Interviewer: The target is a bacterial universal stress protein: MVSTMIVAYDGSKQSEKAFRFALDMAEKYAARITVVSVASPGEPAVAVELEEMLDNAKEYFEGHYKCLQELAQQKGIEMMSEVRIGHPAEQIILAAEEKQADVIVMGHRGDRMIQRWLLGSVAKRVIAHSHCTVVVVR

The starting minibinder is: SEDDEFDNQYFKKLFEIKTKGGLGVKRDGNKAVMEMDVYNATNEQSEKLIKLADLAVQLLKLIKAKDKEEFKKVFDELFELFKEIVKEQ

This is the structural model for those sequences.
Amino acid sequence: MVSTMIVAYDGSKQSEKAFRFALDMAEKYAARITVVSVASPGEPAVAVELEEMLDNAKEYFEGHYKCLQELAQQKGIEMMSEVRIGHPAEQIILAAEEKQADVIVMGHRGDRMIQRWLLGSVAKRVIAHSHCTVVVVR
Amino acid sequence: SEDDEFDNQYFKKLFEIKTKGGLGVKRDGNKAVMEMDVYNATNEQSEKLIKLADLAVQLLKLIKAKDKEEFKKVFDELFELFKEIVKEQ
């Protein structure tokens, strides 16, 4: 049975759908959730720039995580949240390994997708390189 | 490998079932990939999709444990549920 879940979350509508599916699944199986968000540097960056990016990302996601945490609390689900710096697919896979997750739940694309059914590059890379079950929510 | 061929023959049966898109379960090496469209699902369909996802997680664990007998049992349950969901599409 599922016990530990990673939810890839970027604040998009698709990642909110993924979280809600994971929440319903966690409620049924008494699983715990770690929400993972990744800030990706566009170019090589020095330590000061990376620290600023992480702080900005934490500030951006703070309100989102508060809302997600309230939804989880209403259902009695243990939820943690993490903001990471790096390549999104790599950091999502690494988080799943660190938490020994049974499943990664993610949206099929992020905010800037042209077509609904086309998998985003992050989802494709997570699928290709993950060592646990991947659920892609449309 | 020999174990991969055993498991892949079962997942091939799922691939042969025609769907309206947005639903699939595949094996790729040591992982299971599941796609699903929950946007238009009824509450009953959503509960079935949640169970399907848990069965997919169980199958992957059974592949890793090399437990062929329990794999067959869990796959049969997943296969019947998958067909039921597709019928309701």
């Amino acid at each position: 049975m599922v016990s530990t879940m990673i939810v890839a979350y970027d604040g998009s509508k698709q990642s909110e759908k993924a979280f809600r599916f994971a929440l319903d699944m966690a409620e049924k199986y008494a699983a715990r959730i770690t929400v993972v968000s990744v800030a990706s540097p566009g170019e090589p960056a020095v330590a000061v720039e990376l620290e600023e990016m992480l702080d900005n990302a934490k500030e951006y996601f703070e309100g989102h995580y508060k809302c997600l945490q309230e939804l989880a609390q209403q259902k009695g689900i243990e939820m943690m949240s993490e903001v990471r710096i790096g390549h999104p697919a790599e950091q999502i896979i690494l988080a799943a390994e660190e938490k020994q997750a049974d499943v990664i739940v993610m949206g099929h694309r992020g905010d800037r997708m042209i077509q609904r059914w086309l998998l985003g590059s992050v989802a494709k890379r997570v699928i290709a390189h993950s060592h646990c079950t991947v659920v892609v929510v449309r | 490998s020999e174990d991969d061929e055993f498991d892949n023959q079962y997942f091939k049966k799922l691939f042969e079932i025609k769907t309206k898109g947005g639903l699939g379960v595949k094996r790729d090496g040591n992982k299971a990939v599941m796609e699903m469209d929950v946007y238009n699902a009824t509450n009953e369909q959503s509960e079935k999709l949640i169970k399907l996802a848990d069965l997919a997680v169980q199958l992957l664990k059974l592949i890793k444990a090399k437990d062929k007998e329990e794999f067959k049992k869990v796959f049969d349950e997943l296969f019947e549920l998958f067909k039921e969901i597709v019928k309701e599409q």

Designer: All structures here, and all verdicts on whether binding rises, falls or holds, are computed rather than measured.

Interviewer: The first step is I50M, in the binder's second helix, where isoleucine lies against target F21, D24, M25, K28 and Y29. Which binds more tightly, the variant or its parent sequence?

Designer: The parent sequence is predicted to, so it stays. Methionine loses target Y29, and contacts with target A128, F21 and V103 lapse at other binder positions. The stiffer, branched isoleucine probably fits this helical surface better.

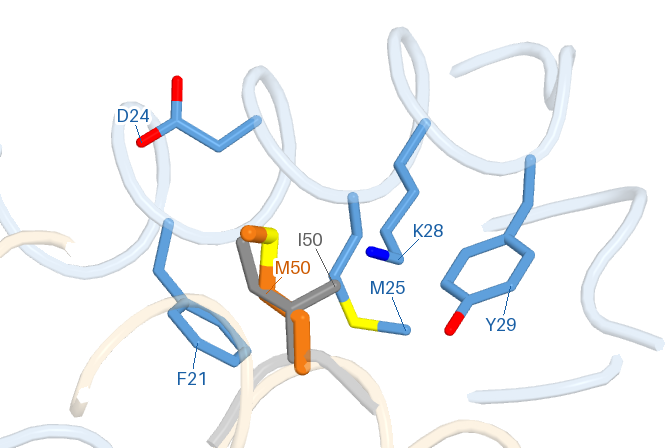
I50M, with the old side chain gray, the new one orange, and target F21, D24, M25, K28 and Y29 blue. Each close-up shows one of several predicted models, with close polar atoms joined by dashes; some don't hold up in repeat predictions, and the text doesn't count them.

Interviewer: In V38F+L49M+A53W, the original loop valine touches target F21 and V137, the leucine grazes F21, and the alanine meets F21 and M25. Is the change neutral?

Designer: No, it is predicted to be very detrimental. No reliable bound arrangement emerges, so contacts cannot explain it. Crowding near target F21 is plausible, but no single substitution can be blamed.

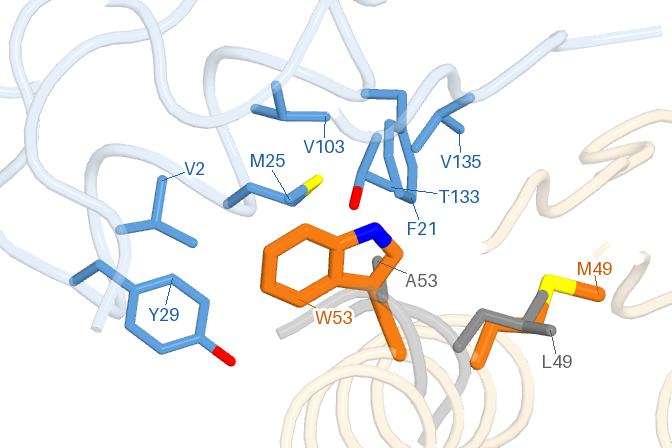
A53W and L49M, with target residues including F21, M25, Y29 and V135.

Interviewer: V33I+M36F alters the binder's second strand. The valine touches target I127; the methionine touches F21 and V135 and pairs its backbone with V136 and R138. Is affinity gained or lost?

Designer: Predicted affinity is lost. Yet those contacts persist, and phenylalanine adds target V137, so the contacts leave the loss unexplained.

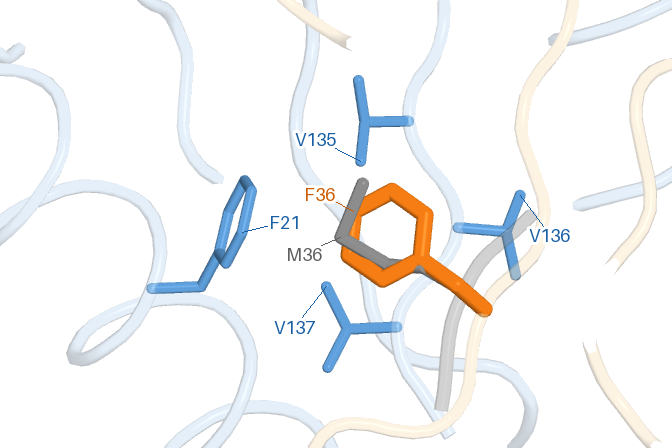
M36F beside target F21, V135, V136 and V137.

Interviewer: Binder Y39, in a loop, only brushes target K17 and R138, while binder S46, in the second helix, has no lasting contact. Does Y39S+S46L strengthen or weaken the complex?

Designer: It greatly strengthens the modelled complex and becomes the parent sequence. Serine hydrogen-bonds to target K17, and leucine settles against target F21. A compact polar partner for lysine and extra cover for an aromatic ring could both help, though their shares are unknown.

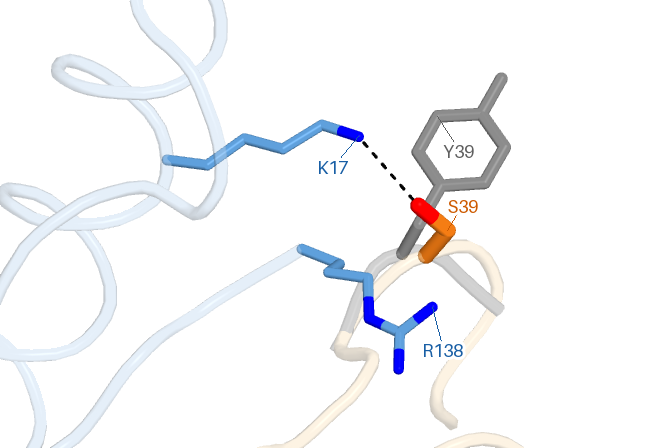
Y39S with target K17 and R138.

Interviewer: Farther along that helix, binder V57 rests on target V103 and T133. Does V57Y strengthen binding?

Designer: No, computed binding gets weaker. Tyrosine reaches target M1, V2, D102 and V103 and hydrogen-bonds to D102, but leaves T133. Binder K61 loses its salt bridge to D102 and its hydrogen bond to M1, suggesting that the large ring displaces a useful neighbor.

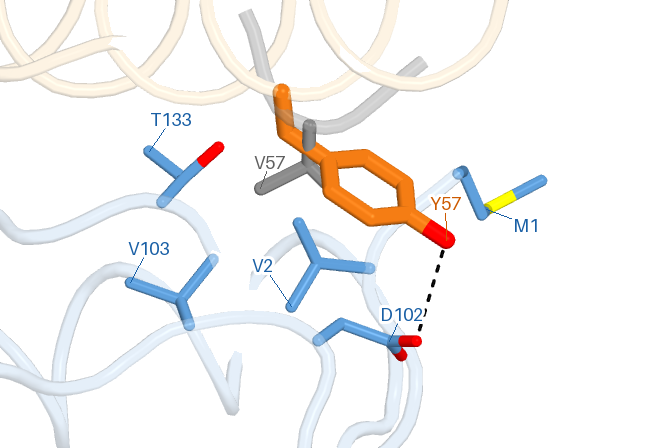
V57Y among target M1, V2, D102, V103 and T133.

Interviewer: Binder D37, on the second strand, lies against target R138. What happens to binding with D37L?

Designer: It is expected to decrease. Leucine still touches R138, while binder D54 loses contact with target M1. A negative charge likely suits the arginine better than a hydrocarbon does, even without a salt bridge.

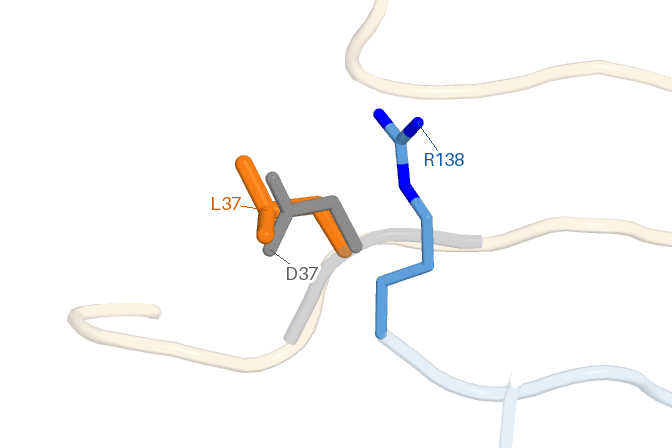
D37L next to target R138.

Interviewer: Binder D54, in the second helix, touches target M1 and Y29 and hydrogen-bonds to the backbone of V2. Which binds more tightly, D54L or the parent sequence?

Designer: The parent sequence, by prediction. Leucine contacts target V2, M25, K28 and Y29, but its side chain cannot accept a hydrogen bond. The added packing apparently fails to repay that loss.

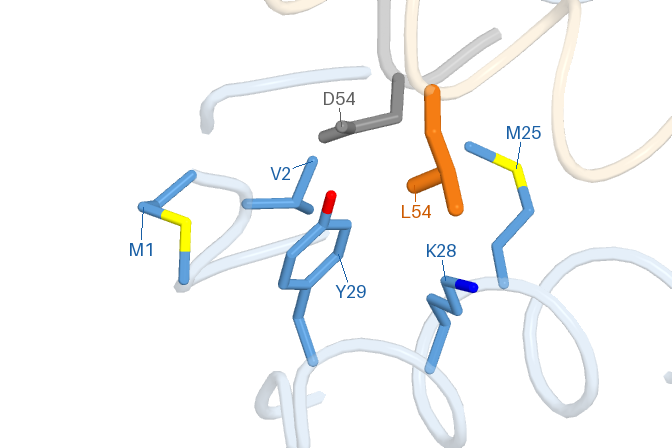
D54L with target M1, V2, M25, K28 and Y29.

Interviewer: On the binder's first strand, K26 has no stable contact and D28 skims target I127 and A128. Binder A53 sits against target F21 and M25. Is K26Y+D28E+A53S neutral?

Designer: No, it is predicted to be beneficial, and all three carry forward. Tyrosine grazes target L119 and I127, glutamate rests on I127 and A128, and serine keeps M25. Binder A32 loses its backbone bond to target V134. Glutamate's longer reach may help, but its effect is not isolated.

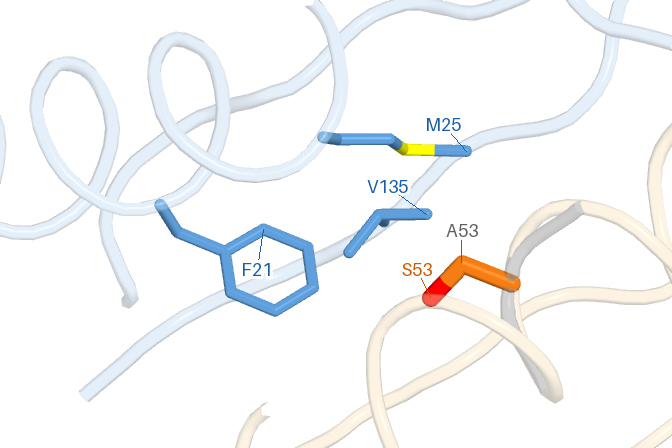
A53S near target F21, M25 and V135.

Interviewer: With D54Y+Q58L, we replace the aspartate that bonds to target V2 and touches Y29, and a helix glutamine that just reaches target M1. Does the variant gain or lose affinity?

Designer: It loses predicted affinity. Tyrosine meets target M25 and Y29, and leucine meets M1, but the hydrogen bonds to the backbones of V2 and M1, the latter from binder K61, disappear. Those polar links may matter more than the new packing.

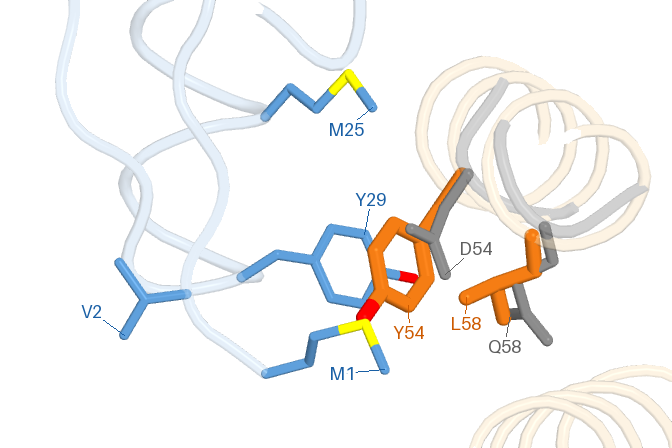
D54Y+Q58L with target M1, V2, M25 and Y29.

Interviewer: Binder D37 now makes only glancing contact with target R138, and binder L60, in the second helix, leans on target C132. Does D37Y+L60E strengthen or weaken the complex?

Designer: It weakens the modelled complex severely. Tyrosine lies against R138 and glutamate against C132, so both partners remain. Removing a charge beside arginine or partly burying one beside cysteine could be costly; the pair leaves that open.

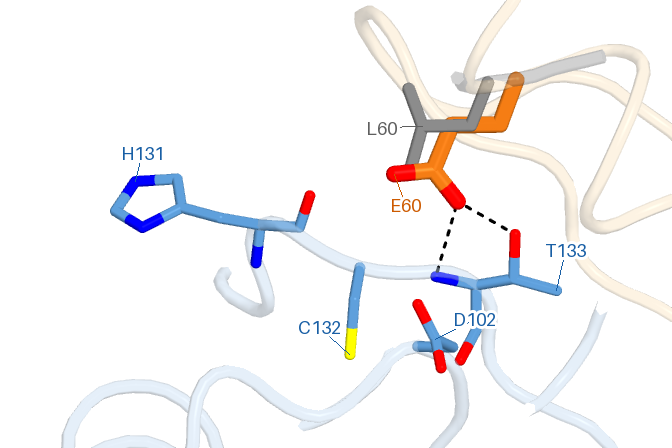
L60E with target D102, H131, C132 and T133.

Interviewer: D7, in the binder's first helix, has no persistent target contact. Does D7F strengthen binding?

Designer: Yes, predicted binding strengthens, and this becomes the parent sequence. Phenylalanine makes no steady contact either. Elsewhere, binder A32 regains its bond to target V134, binder K31 bonds to target A128, and binder L60 reaches target T133. Any effect is presumably indirect, perhaps through the binder's fold.

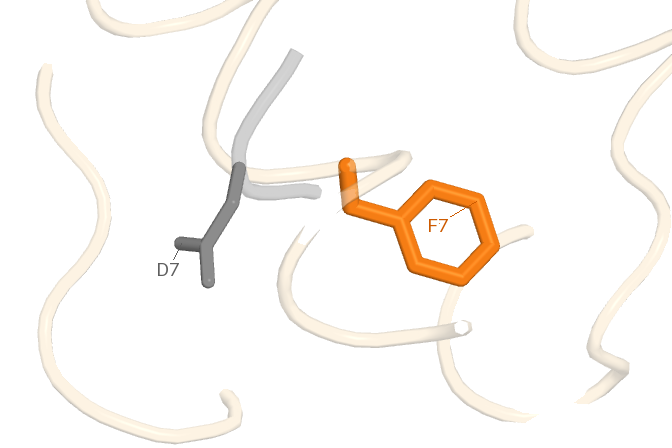
D7F, with the old binder laid onto the new pose and no target residue close enough to draw.

Interviewer: G22D+V33L+K61E replaces a loop glycine that grazes target W117, the valine on target I127, and the lysine salt-bridged to target D102. What happens to binding?

Designer: It is predicted to fall sharply, with no trustworthy pose to inspect. Glutamate could repel D102, although lost glycine flexibility or altered strand packing could also contribute.

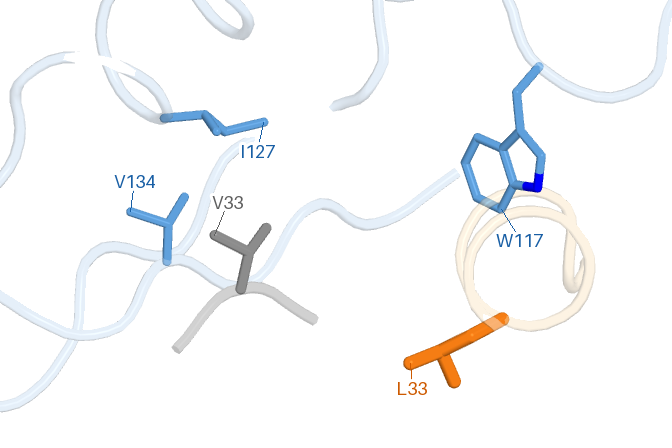
V33L, with the variant laid onto the earlier design's pose, beside target W117, I127 and V134.

Interviewer: D54L comes up in this newer background, where aspartate touches target M1 and Y29 and bonds to V2. Which binds more tightly, variant or parent sequence?

Designer: The prediction again favors the parent sequence. Leucine touches target V2, M25, K28 and Y29 without the hydrogen bond, and in both backgrounds binder I50 loses Y29. The repeat supports a need for a hydrogen-bond acceptor here.

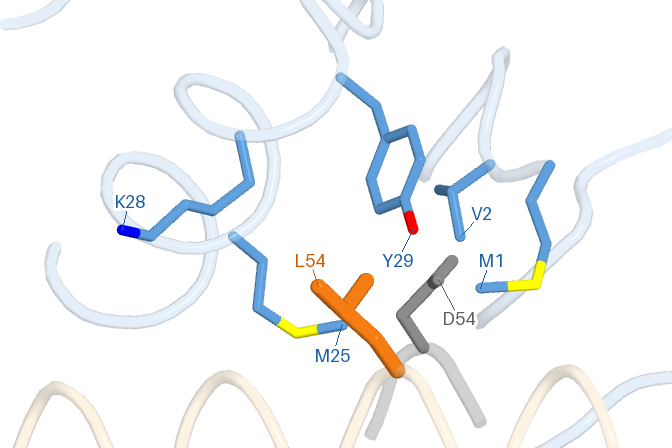
D54L among target M1, V2, M25, K28 and Y29.

Interviewer: Binder S53 currently contacts target F21 and M25. Is S53W neutral for binding?

Designer: No, it is computed to be highly detrimental. Tryptophan spreads over target V2, M25, Y29, V103, T133 and V135, while binder M34 loses V135 and binder I50 loses Y29. It probably wedges into a space suited to a small residue, consistent with the earlier variant containing A53W.

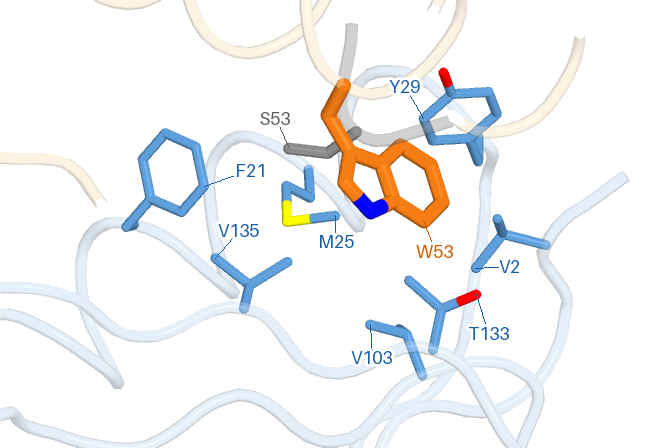
S53W with target V2, F21, M25, Y29, V103, T133 and V135.

Interviewer: D54E lengthens the acidic side chain that touches target M1 and Y29 and bonds to V2. Is affinity gained or lost?

Designer: Neither; predicted affinity is about unchanged, and aspartate stays. Glutamate bonds to the backbone of target M1 instead and touches V2 and Y29. Either acid seems able to hold the start of the target chain.

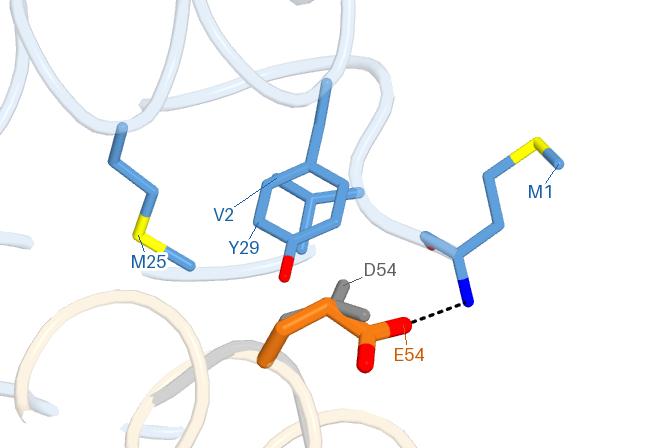
D54E beside target M1, V2, M25 and Y29.

Interviewer: In V38L+S53N+L60F, the original valine touches target V137 and pairs its backbone with R138, the serine meets F21 and M25, and the leucine meets C132 and T133. Is the complex strengthened or weakened?

Designer: Greatly weakened, in the prediction. The new leucine adds target F21, asparagine keeps serine's partners, and phenylalanine trades target T133 for H131, whose backbone bond with binder K64 disappears. All three side chains grow, so crowding is plausible, though its source is unclear.

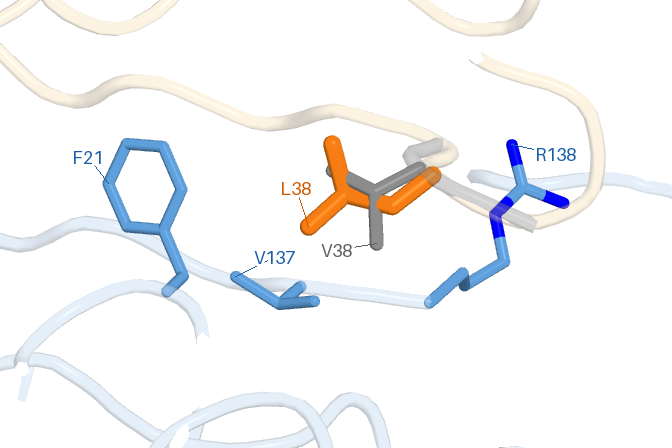
V38L with target F21, V137 and R138.

Interviewer: L60T changes only that leucine on target C132 and T133. Does it strengthen binding?

Designer: Yes, modelled binding strengthens, and L60T joins the parent sequence. Threonine hydrogen-bonds to target T133. Binder K31 and E35 gain contacts with target C132 and V136, respectively, although hydrogen bonds to target A128 and from binder A32 to target V134 lapse. A small hydroxyl-bearing residue seems well matched to this partly polar spot.

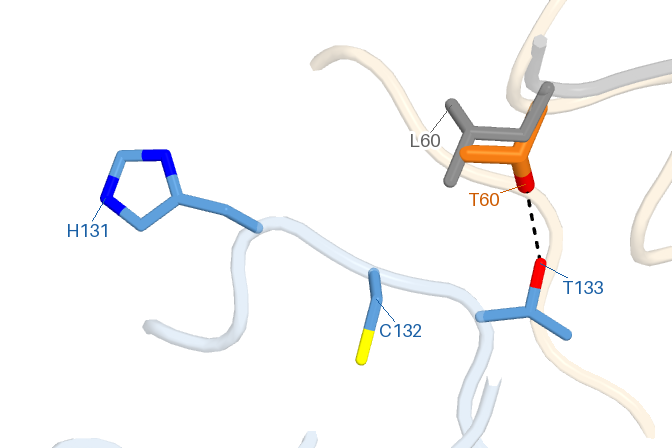
L60T beside target H131, C132 and T133.

Interviewer: I50F+D54A+Q58I replaces the isoleucine spanning target F21, D24, M25, K28 and Y29, the aspartate holding V2 and Y29, and the glutamine brushing M1. What happens to binding?

Designer: It is expected to drop steeply. Phenylalanine loses target Y29, alanine keeps Y29 but loses the V2 bond, and isoleucine rests on M1. These losses echo earlier steps and may outweigh a new salt bridge from binder E47 to target K28.

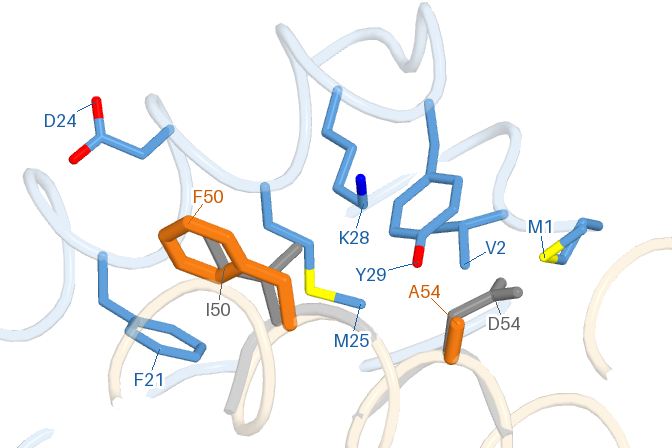
I50F and D54A, with target residues including V2, F21, M25, K28 and Y29.

Interviewer: Binder V57 now nestles against target V2, V103 and T133. Which binds more tightly, V57T or the parent sequence?

Designer: Neither; they look equivalent in the prediction, so valine stays. Threonine contacts target D102 instead. Given the result with tyrosine, compact size may matter more here than strict hydrophobicity.

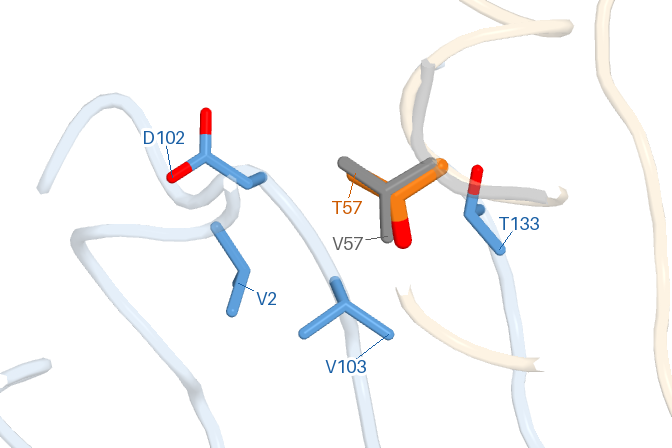
V57T with target V2, D102, V103 and T133.

Interviewer: Which design comes out best overall?

Designer: The one carrying D7F+K26Y+D28E+Y39S+S46L+A53S+L60T, which has a confidently modelled interface and is predicted to bind far better than the start: SEDDEFFNQYFKKLFEIKTKGGLGVYREGNKAVMEMDVSNATNEQLEKLIKLSDLAVQLTKLIKAKDKEEFKKVFDELFELFKEIVKEQ

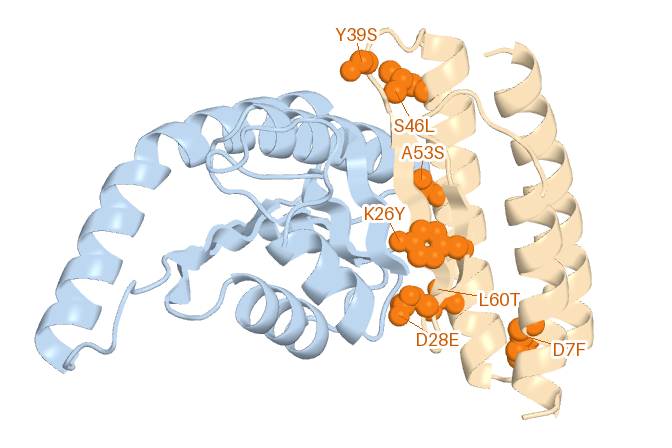
The whole final complex, with the target pale blue, the binder pale orange, and side chains that differ from the start as orange spheres.

Interviewer: What does this target want from a binder?

Designer: The predictions favor backbone pairing of binder M34, M36 and V38 with target V134, V136 and R138. Around it, they favor acidic binder E35 and D37 beside target R138, and binder E28, K31 and V33 against target I127. Hydrophobic binder M36, L46, L49 and I50 cover target F21, with branched isoleucine preferred to methionine at 50, while binder S39 bonds to target K17. The gains involving binder positions 26, 28, 39, 46 and 53 are supported only in groups.

Along the binder's second helix, the predictions favor a small residue at 53, an acid at 54 for the target's N-terminal backbone, valine or threonine at 57, and threonine at 60 for target T133. Binder K61 and K64 hold target D102 and H131. Away from the interface, phenylalanine is favored at binder position 7.

They disfavor large aromatics at binder positions 53 and 57 and hydrophobic replacements for the acids at 37 and 54, even when the new side chain touches more of the target.